# Antibody variants against a gamma-glutamylcyclotransferase family protein

The target is a gamma-glutamylcyclotransferase family protein from Betaproteobacteria: MQHALFIYGTLMPGLRLEAEMHGARFVGAAQVPGRLVDVGRYPGLLHGEGQVTGEVYEVDDAHLARLDAVEDMVPGHRAASQYWREEVTVVGGPLHGQRVQTYVYNCPTEDCTPIGHGDYRRYIREVGRES

The starting antibody Fv, numbered sequentially along each chain (H: heavy, L: light, target unprefixed), is: VH: EVQLVQSGAEVKKPGASVKVSCKASGYTFTELYMHWVRQAPGQGLEWIGYILPGVDVATYRRKFQGRVTMTADTSTSTVYMELSSLRSEDTAVYYCARLYIDDDGSYLDYWGQGTLVTVSS VL: DVQVTQSPSSLSASVGDRVTITCRSSQSLLQSNVPPVFSWYLHKPGKAPQLLIYENSIRASGVPDRFSGSGSGTDFTLTISSLQPEDFATYYCQQIAPGSWTFGQGTKVEIK

Backbone model:
């Protein structure tokens, strides 16, 4: 079974965890509703006002299960999960209205730096971070 | 039948390291997280961290960041926990415990027999 | 370092007594809209801990009906409706959270 997955952080090409997406089919660039924070050396997507910039891929069941483990997401057990995989709707662009899954950050963010424009690639260039 | 069999007791000096093993059998080793928990003499249970074998992703309690390393060997179905820079307060019985996941939730269902680590000068 | 507050630290009871143990959730472990999840364990010297309750209120397989878990908001409770001789042990709650599967301090239940 194929799943549409929206990624917005270190899984993207050129970034630290890009190898985890090997074998996935790129669908296109996209945005989803929400806000973005810097949680340490990777970002977190949160529900809220704004838009988050990222990319949509197709992955099969086995690949999705490996990504869940990488993201510390325990299926069916939200309280145990650092990220929670949820369905969201793409806004704007060619993929507008498409239902995709994404990893929503599930831990406290009171001490995290906001990424106001919602674009992690842009953010790491701005702060001079290696991916 | 699920079994978790741990390595034997260790005696160490302050500043040394210890590596405790936990050999799993009776289930698919790479499907479930393995947790480590310790109990110092006269104290309660203290969670240390967990690892998912195969993927080799580990998460540690902040208190142990930088001193603990968890690894897994899928060829022997064995998880290792290494604790470095030992102090007397690290004297404890160390347990591995399997995280079981069902439709309703998750919990530590099978535990190893425990490994006593004694840190003394 | 995150703490889960468990009370009382010890109690004395007789066979047949109703026993109640409480834990307070740490809201700093998860987003505020994620309900806390607790497990309860029984621990006797020389044995591994034994699961009693998970997901706040679900009894583990083989656990007698006298054990029940409940709670809402910040307070979570293990109740033993009629204490039996095998129930004299130390009890631990554990709050389930990523990076912090924190045990309470424990409650030693002793024979009166």
């Amino acid at each position: 079974m194929q799943h549409a997955l929206f990624i917005y952080g270190t899984l993207m090409p050129g970034l630290r965890l890009e190898a985890e997406m090997h074998g996935a089919r790129f669908v296109g660039a996209a945005q989803v509703p929400g806000r973005l924070v810097d949680v340490g050396r990777y970002p977190g997507l949160l529900h809220g006002e704004g838009q988050v910039t990222g990319e949509v891929y197709e992955v099969d069941d086995a690949h999705l299960a490996r990504l869940d483990a990488v993201e510390d997401m325990v299926p069916g057990h939200r309280a145990a999960s650092q990220y929670w995989r949820e369905e969201v709707t793409v806004v704007g662009g060619p993929l507008h209205g498409q239902r995709v899954q994404t990893y929503v950050y599930n831990c406290p963010t009171e001490d995290c730096t906001p990424i106001g424009h919602g674009d992690y690639r842009r953010y790491i260039r701005e702060v001079g971070r290696e991916s | 039948e699920v079994q978790l069999v741990q390595s034997g007791a260790e005696v160490k000096k302050p500043g040394a390291s210890v590596k405790v093993s936990c050999k799993a059998s009776g289930y698919t080793f790479t499907e479930l997280y393995m947790h480590w928990v310790r109990q110092a003499p006269g104290q309660g249970l203290e969670w240390i961290g967990y690892i998912l074998p195969g993927v080799d992703v580990a998460t540690y309690r902040r208190k142990f960041q930088g001193r603990v390393t968890m690894t897994a060997d899928t060829s022997t179905s064995t998880v290792y926990m290494e604790l470095s820079s030992l102090r007397s307060e690290d004297t404890a019985v160390y347990y591995c415990a399997r995280l079981y996941i069902d439709d309703d939730g998750s919990y530590l269902d099978y535990w190893g027999q425990g490994t006593l680590v004694t840190v003394s000068s | 370092d995150v703490q889960v507050t468990q009370s009382p630290s010890s109690l004395s009871a007789s066979v047949g007594d109703r026993v109640t143990i409480t834990c307070r959730s740490s809201q700093s472990l998860l987003q505020s809209n994620v309900p806390p999840v607790f497990s309860w364990y029984l621990h006797k010297p020389g044995k591994a801990p034994q699961l009693l309750i998970y997901e706040n209120s679900i009894r583990a397989s083989g656990v007698p009906d006298r054990f029940s878990g409940s709670g809402s908001g910040t307070d979570f409770t293990l109740t033993i409706s009629s204490l039996q001789p095998e129930d004299f042990a130390t009890y631990y709650c554990q709050q389930i959270a990523p990076g912090s599967w924190t045990f309470g301090q424990g409650t030693k239940v002793e024979i009166k």

All structures and binding effects described here come from a structure prediction model, not from experiments.

## The loops facing H77 to A80

The first variant combines H:S106→T in CDR-H3 with L:L30→I and L:V34→L in CDR-L1, and computed binding drops sharply. Originally, H:S106 rests against H77, L:L30 against A79, and L:V34 against R78 and A79. The model cannot place the variant reliably. These conservative mutations all alter branching, so shape may matter, but none can be blamed individually.

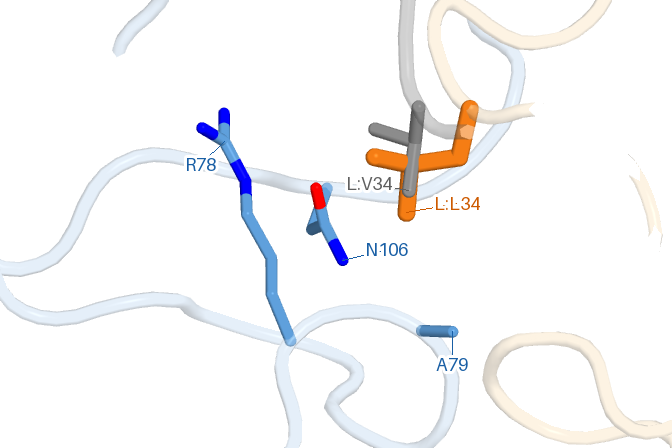
L:V34→L is shown near R78, A79 and N106, with the old side chain gray, the new one orange and target residues blue. Only one of the repeated predictions is pictured each time, with dashes for its possible hydrogen bonds; only those that persist from model to model count as bonds in the text.

Together, L:S28→R, L:V34→I and L:I96→R give a much poorer predicted binder. In the baseline, still the starting design, L:I96 of CDR-L3 meets the small helical residue A80. A long, charged arginine plausibly fits badly there, although three mutations and no dependable pose leave this unproven.

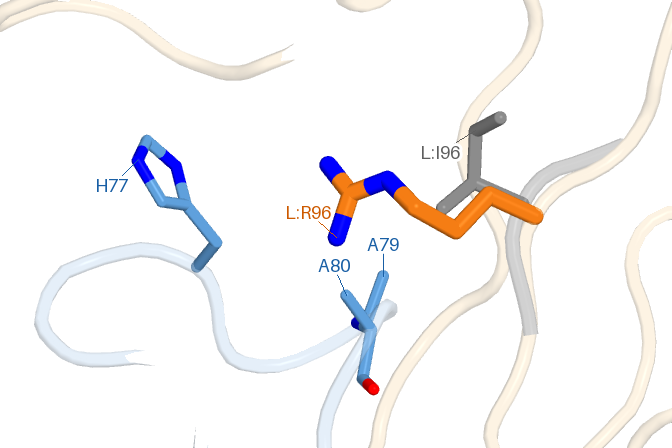
L:I96→R is overlaid on the baseline pose beside H77, A79 and A80.

The pair H:Y33→F and H:S106→Y is computed to be strongly unfavorable. H:Y33 of CDR-H1, which grazes A69 and V74, loses its hydroxyl, while a bulky ring replaces the serine beside H77. Either could explain why no convincing complex emerges.

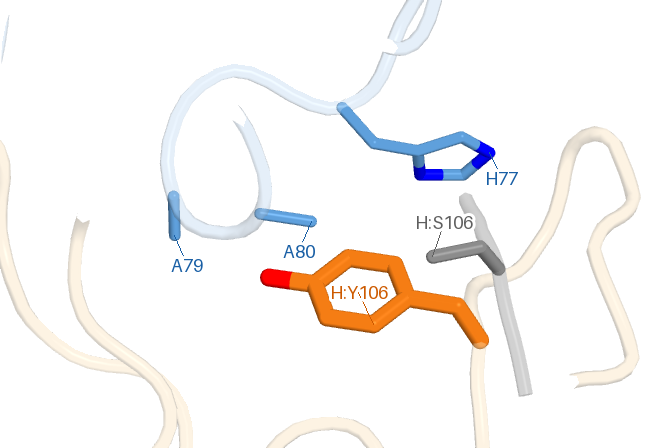
H:S106→Y appears with H77, A79 and A80.

With L:L29→P alone, the predicted effect is negative. The leucine only brushes C107 and P108, and the variant's placement is uncertain. Proline restricts the backbone and may disturb CDR-L1 in this particular background, but the contacts do not settle the cause.

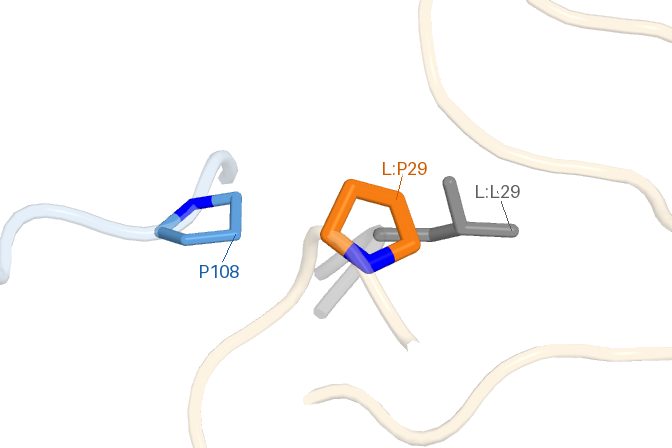
L:L29→P is drawn beside P108.

L:N33→D is expected to make a stronger binder and becomes the baseline. The asparagine scarcely reaches R78, whereas aspartate forms a salt bridge with it. The likely benefit is a negative charge beside the helical arginine with almost no change in size.

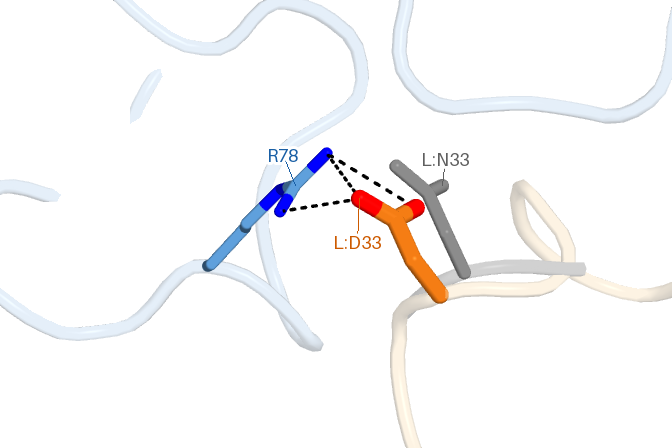
L:N33→D is shown with R78.

Adding H:S106→I raises computed binding, and the mutation is kept. Serine makes only marginal contact with H77 in this baseline, while isoleucine packs against it. More nonpolar surface against the histidine apparently outweighs the loss of packing between L:P98 and C107 and between L:W101 and A80.

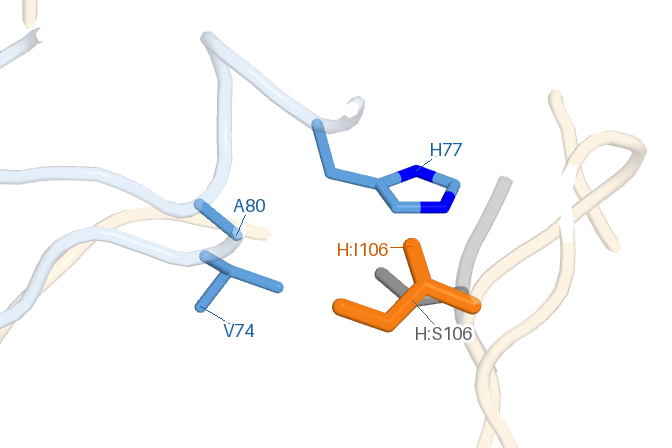
H:S106→I appears among V74, H77 and A80.

## CDR-L3 and the heavy-chain loops

Combining H:V57→A with L:P98→N has a large negative predicted effect. H:V57 of CDR-H2 covers the helical residues A69 and V70, and L:P98 of CDR-L3 lies against A80, S81 and Q82. No reliable pose remains, perhaps because both patches lose nonpolar surface at once.

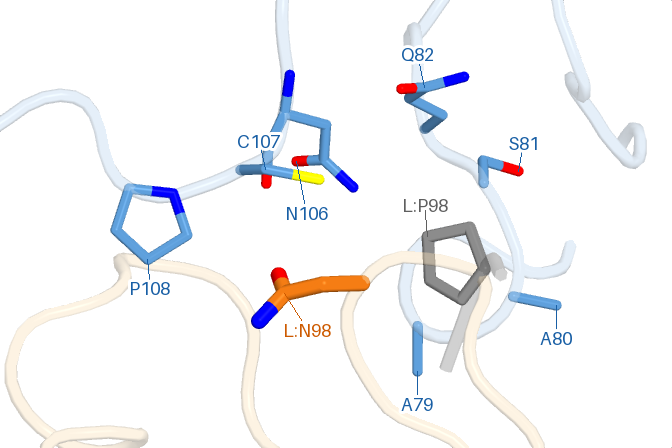
L:P98→N is overlaid on the baseline pose near A80, S81, Q82 and C107.

By itself, L:P98→M yields a poorer predicted binder. The pose shifts: methionine packs against C107 and P108 instead of A80 to Q82, and forms a main-chain hydrogen bond with A79. Despite new heavy-chain contacts, L:L30 leaves A79 and L:Q31 loses its backbone bond to N106. Compact, rigid proline may hold the light chain in better register.

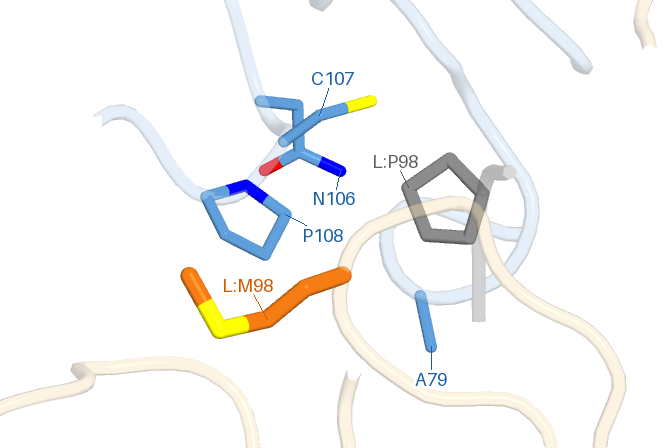
L:P98→M is shown with A79, N106, C107 and P108, with the old binder laid onto the new pose.

Computed binding goes down with H:Y33→N, H:G105→A and H:I106→V. The shorter valine meets A80 instead of H77, while the other two positions stay peripheral. H:V57 loses A69 and V70, and L:Q31 its backbone bond to N106. New contacts, including a salt bridge from H:R62 to D111, seem insufficient compensation.

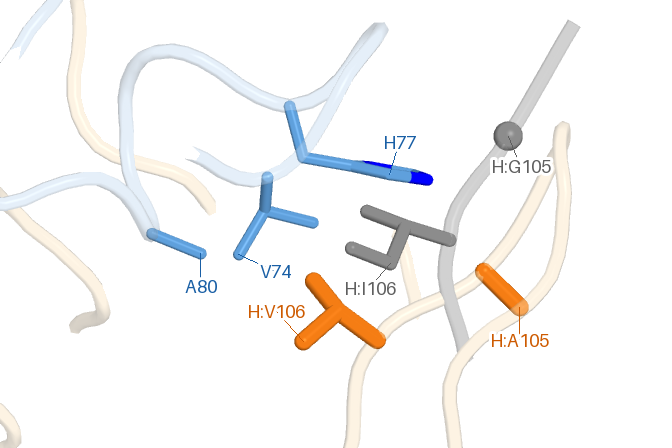
H:I106→V and H:G105→A are drawn with V74, H77 and A80.

The variant carrying H:Y33→L, L:L30→I and L:I96→Y is expected to be a much weaker binder. Tyrosine reaches A79 as well as A80, but L:I30 loses the leucine's hold on A79, and L:Q31 loses both its packing and its backbone bond with N106. Disruption of CDR-L1 is a plausible cause, though no single mutation is isolated.

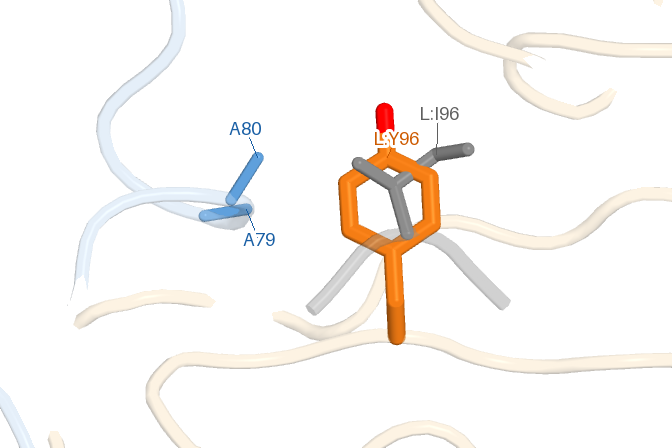
L:I96→Y appears beside A79 and A80.

The combination of H:V55→Q, H:G105→N and L:L29→P is computed to be favorable, and all three enter the baseline. Where valine only skimmed R66 and A69, H:Q55 packs against both and hydrogen-bonds to R66 through its backbone. H:T59 also gains a hydrogen bond to D72. The other two mutated residues make little contact, which suggests CDR-H2 as the source without proving it. The proline, unfavorable alone earlier, is tolerated in this company.

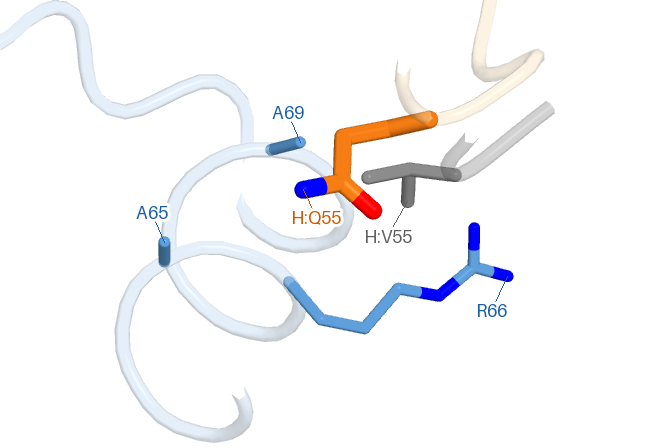
H:V55→Q is shown with A65, R66 and A69.

L:P98→I sends computed binding steeply down. Proline here touches A80, S81, Q82 and C107, and with isoleucine the model finds no trustworthy arrangement. As with methionine, hydrophobicity seems unable to replace the ring's shape and backbone constraint.

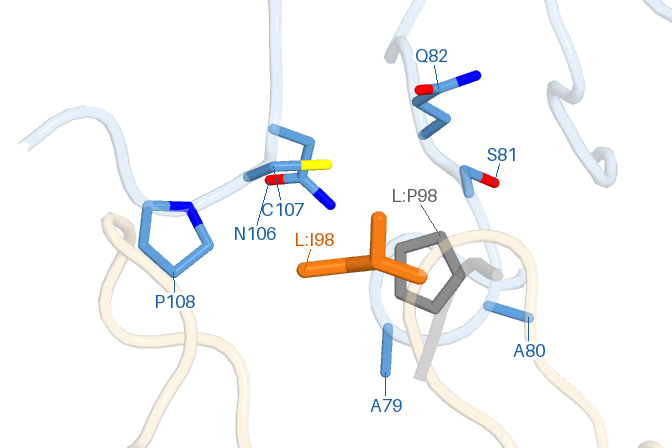
L:P98→I appears near A80, S81, Q82 and C107.

H:V57→T produces a far poorer predicted binder. Threonine keeps V70 but loses A69, and the hydrogen bonds from H:Q55 to R66 and H:T59 to D72 disappear. Because the mutation merely exchanges a methyl for a hydroxyl, this helical patch appears to need a nonpolar partner.

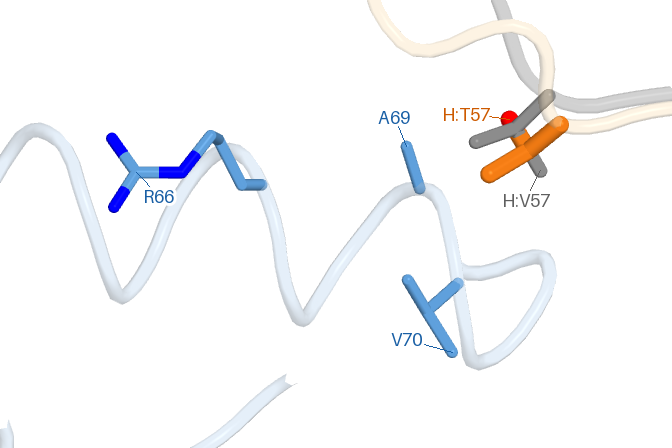
H:V57→T is drawn with R66, A69 and V70.

For H:D104→E with H:L108→I, both in CDR-H3, the predicted effect is positive, and the pair is carried forward. Either acid only grazes H77, and neither residue at H:108 has a lasting target contact, so direct contacts do not explain the gain. It may be indirect, since L:Q31 now packs against L46 and L:S32 against R78.

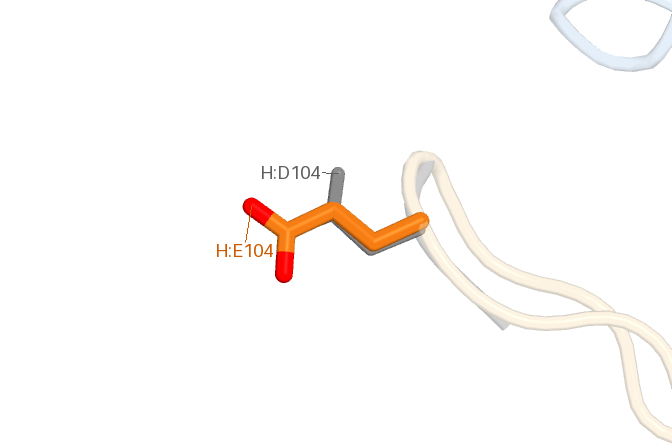
H:D104→E is shown with no target residue close enough to draw.

## CDR-L1 and the R66 edge

L:Q31→L is computed to be unfavorable. Glutamine lies against L46 and N106, pairs backbones with N106 and hydrogen-bonds to the backbone of C107. Leucine, whose side chain cannot hydrogen-bond, touches E110 instead. The L:D33 salt bridge to R78, absent from this baseline, returns but apparently cannot offset the lost polar anchor.

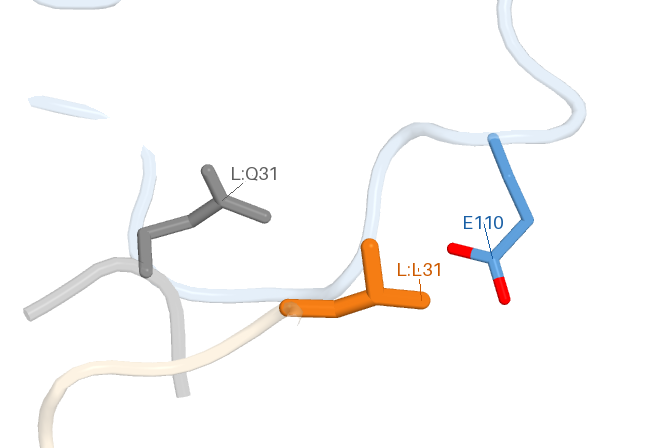
L:Q31→L appears with E110, with the old binder laid onto the new pose.

L:V34→E leaves computed binding about unchanged and is not retained. Valine packs against R78 and A79, whereas glutamate hardly reaches them and forms no salt bridge. L:Q31 also loses its hydrogen bonds. General attraction to R78 might balance these losses, but the contacts do not show it.

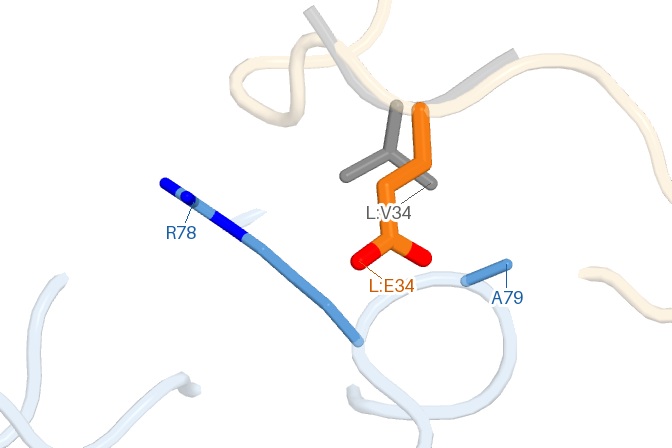
L:V34→E is drawn beside R78 and A79.

Pairing H:Q55→V with L:S32→G gives a better predicted binder, which becomes the baseline. The restored valine gives up packing with A69 but keeps the packing and backbone bond with R66, so these do not require glutamine. Glycine retains only slight contact with R78. No added contact explains the gain, though glycine might let CDR-L1 settle more easily.

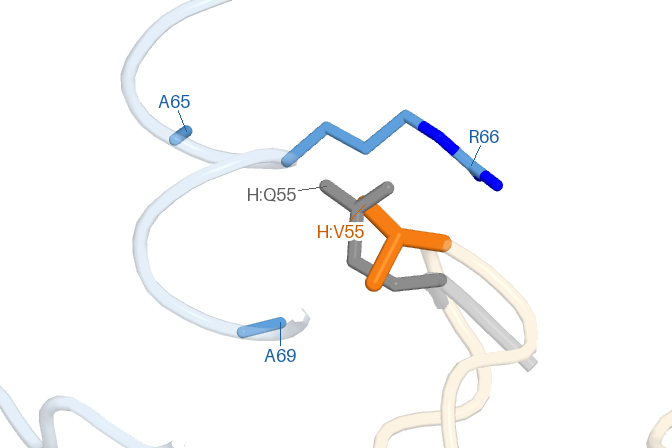
H:Q55→V is shown with A65, R66 and A69.

## The whole interface

This last variant is the best overall and is expected to be a much stronger binder than the start. It carries H:D104→E, H:G105→N, H:S106→I, H:L108→I, L:L29→P, L:S32→G and L:N33→D, and its interface is modelled with confidence.

Its sequence is: VH: EVQLVQSGAEVKKPGASVKVSCKASGYTFTELYMHWVRQAPGQGLEWIGYILPGVDVATYRRKFQGRVTMTADTSTSTVYMELSSLRSEDTAVYYCARLYIDDENIYIDYWGQGTLVTVSS VL: DVQVTQSPSSLSASVGDRVTITCRSSQSPLQGDVPPVFSWYLHKPGKAPQLLIYENSIRASGVPDRFSGSGSGTDFTLTISSLQPEDFATYYCQQIAPGSWTFGQGTKVEIK

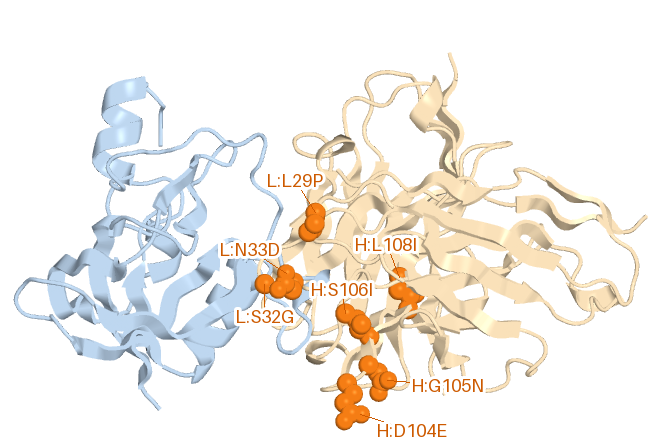
The final complex shows the target in pale blue and the binder in pale orange, with side chains that differ from the start as orange spheres.

On the heavy chain, the predictions favor nonpolar H:V57 against A69 and V70, and the hydroxyl-bearing H:Y50 and H:T59 as hydrogen-bond partners for D72. H77 is held by aliphatic H:I101 and H:I106 and by backbone bonds from H:D102 and H:N105.

On the light chain, they favor aliphatic L:L30, L:V37 and L:I96 over A79 and A80, proline at L:98, and glutamine at L:31 to engage N106 and C107. Aspartate at L:33 is favorable when introduced, although its salt bridge is not among the final contacts.

The predictions argue most clearly against replacing L:P98, making H:V57 polar, or trading L:Q31 for a hydrophobic residue. Large side chains at L:96 and H:106 also look risky, but that evidence comes only from combined mutations.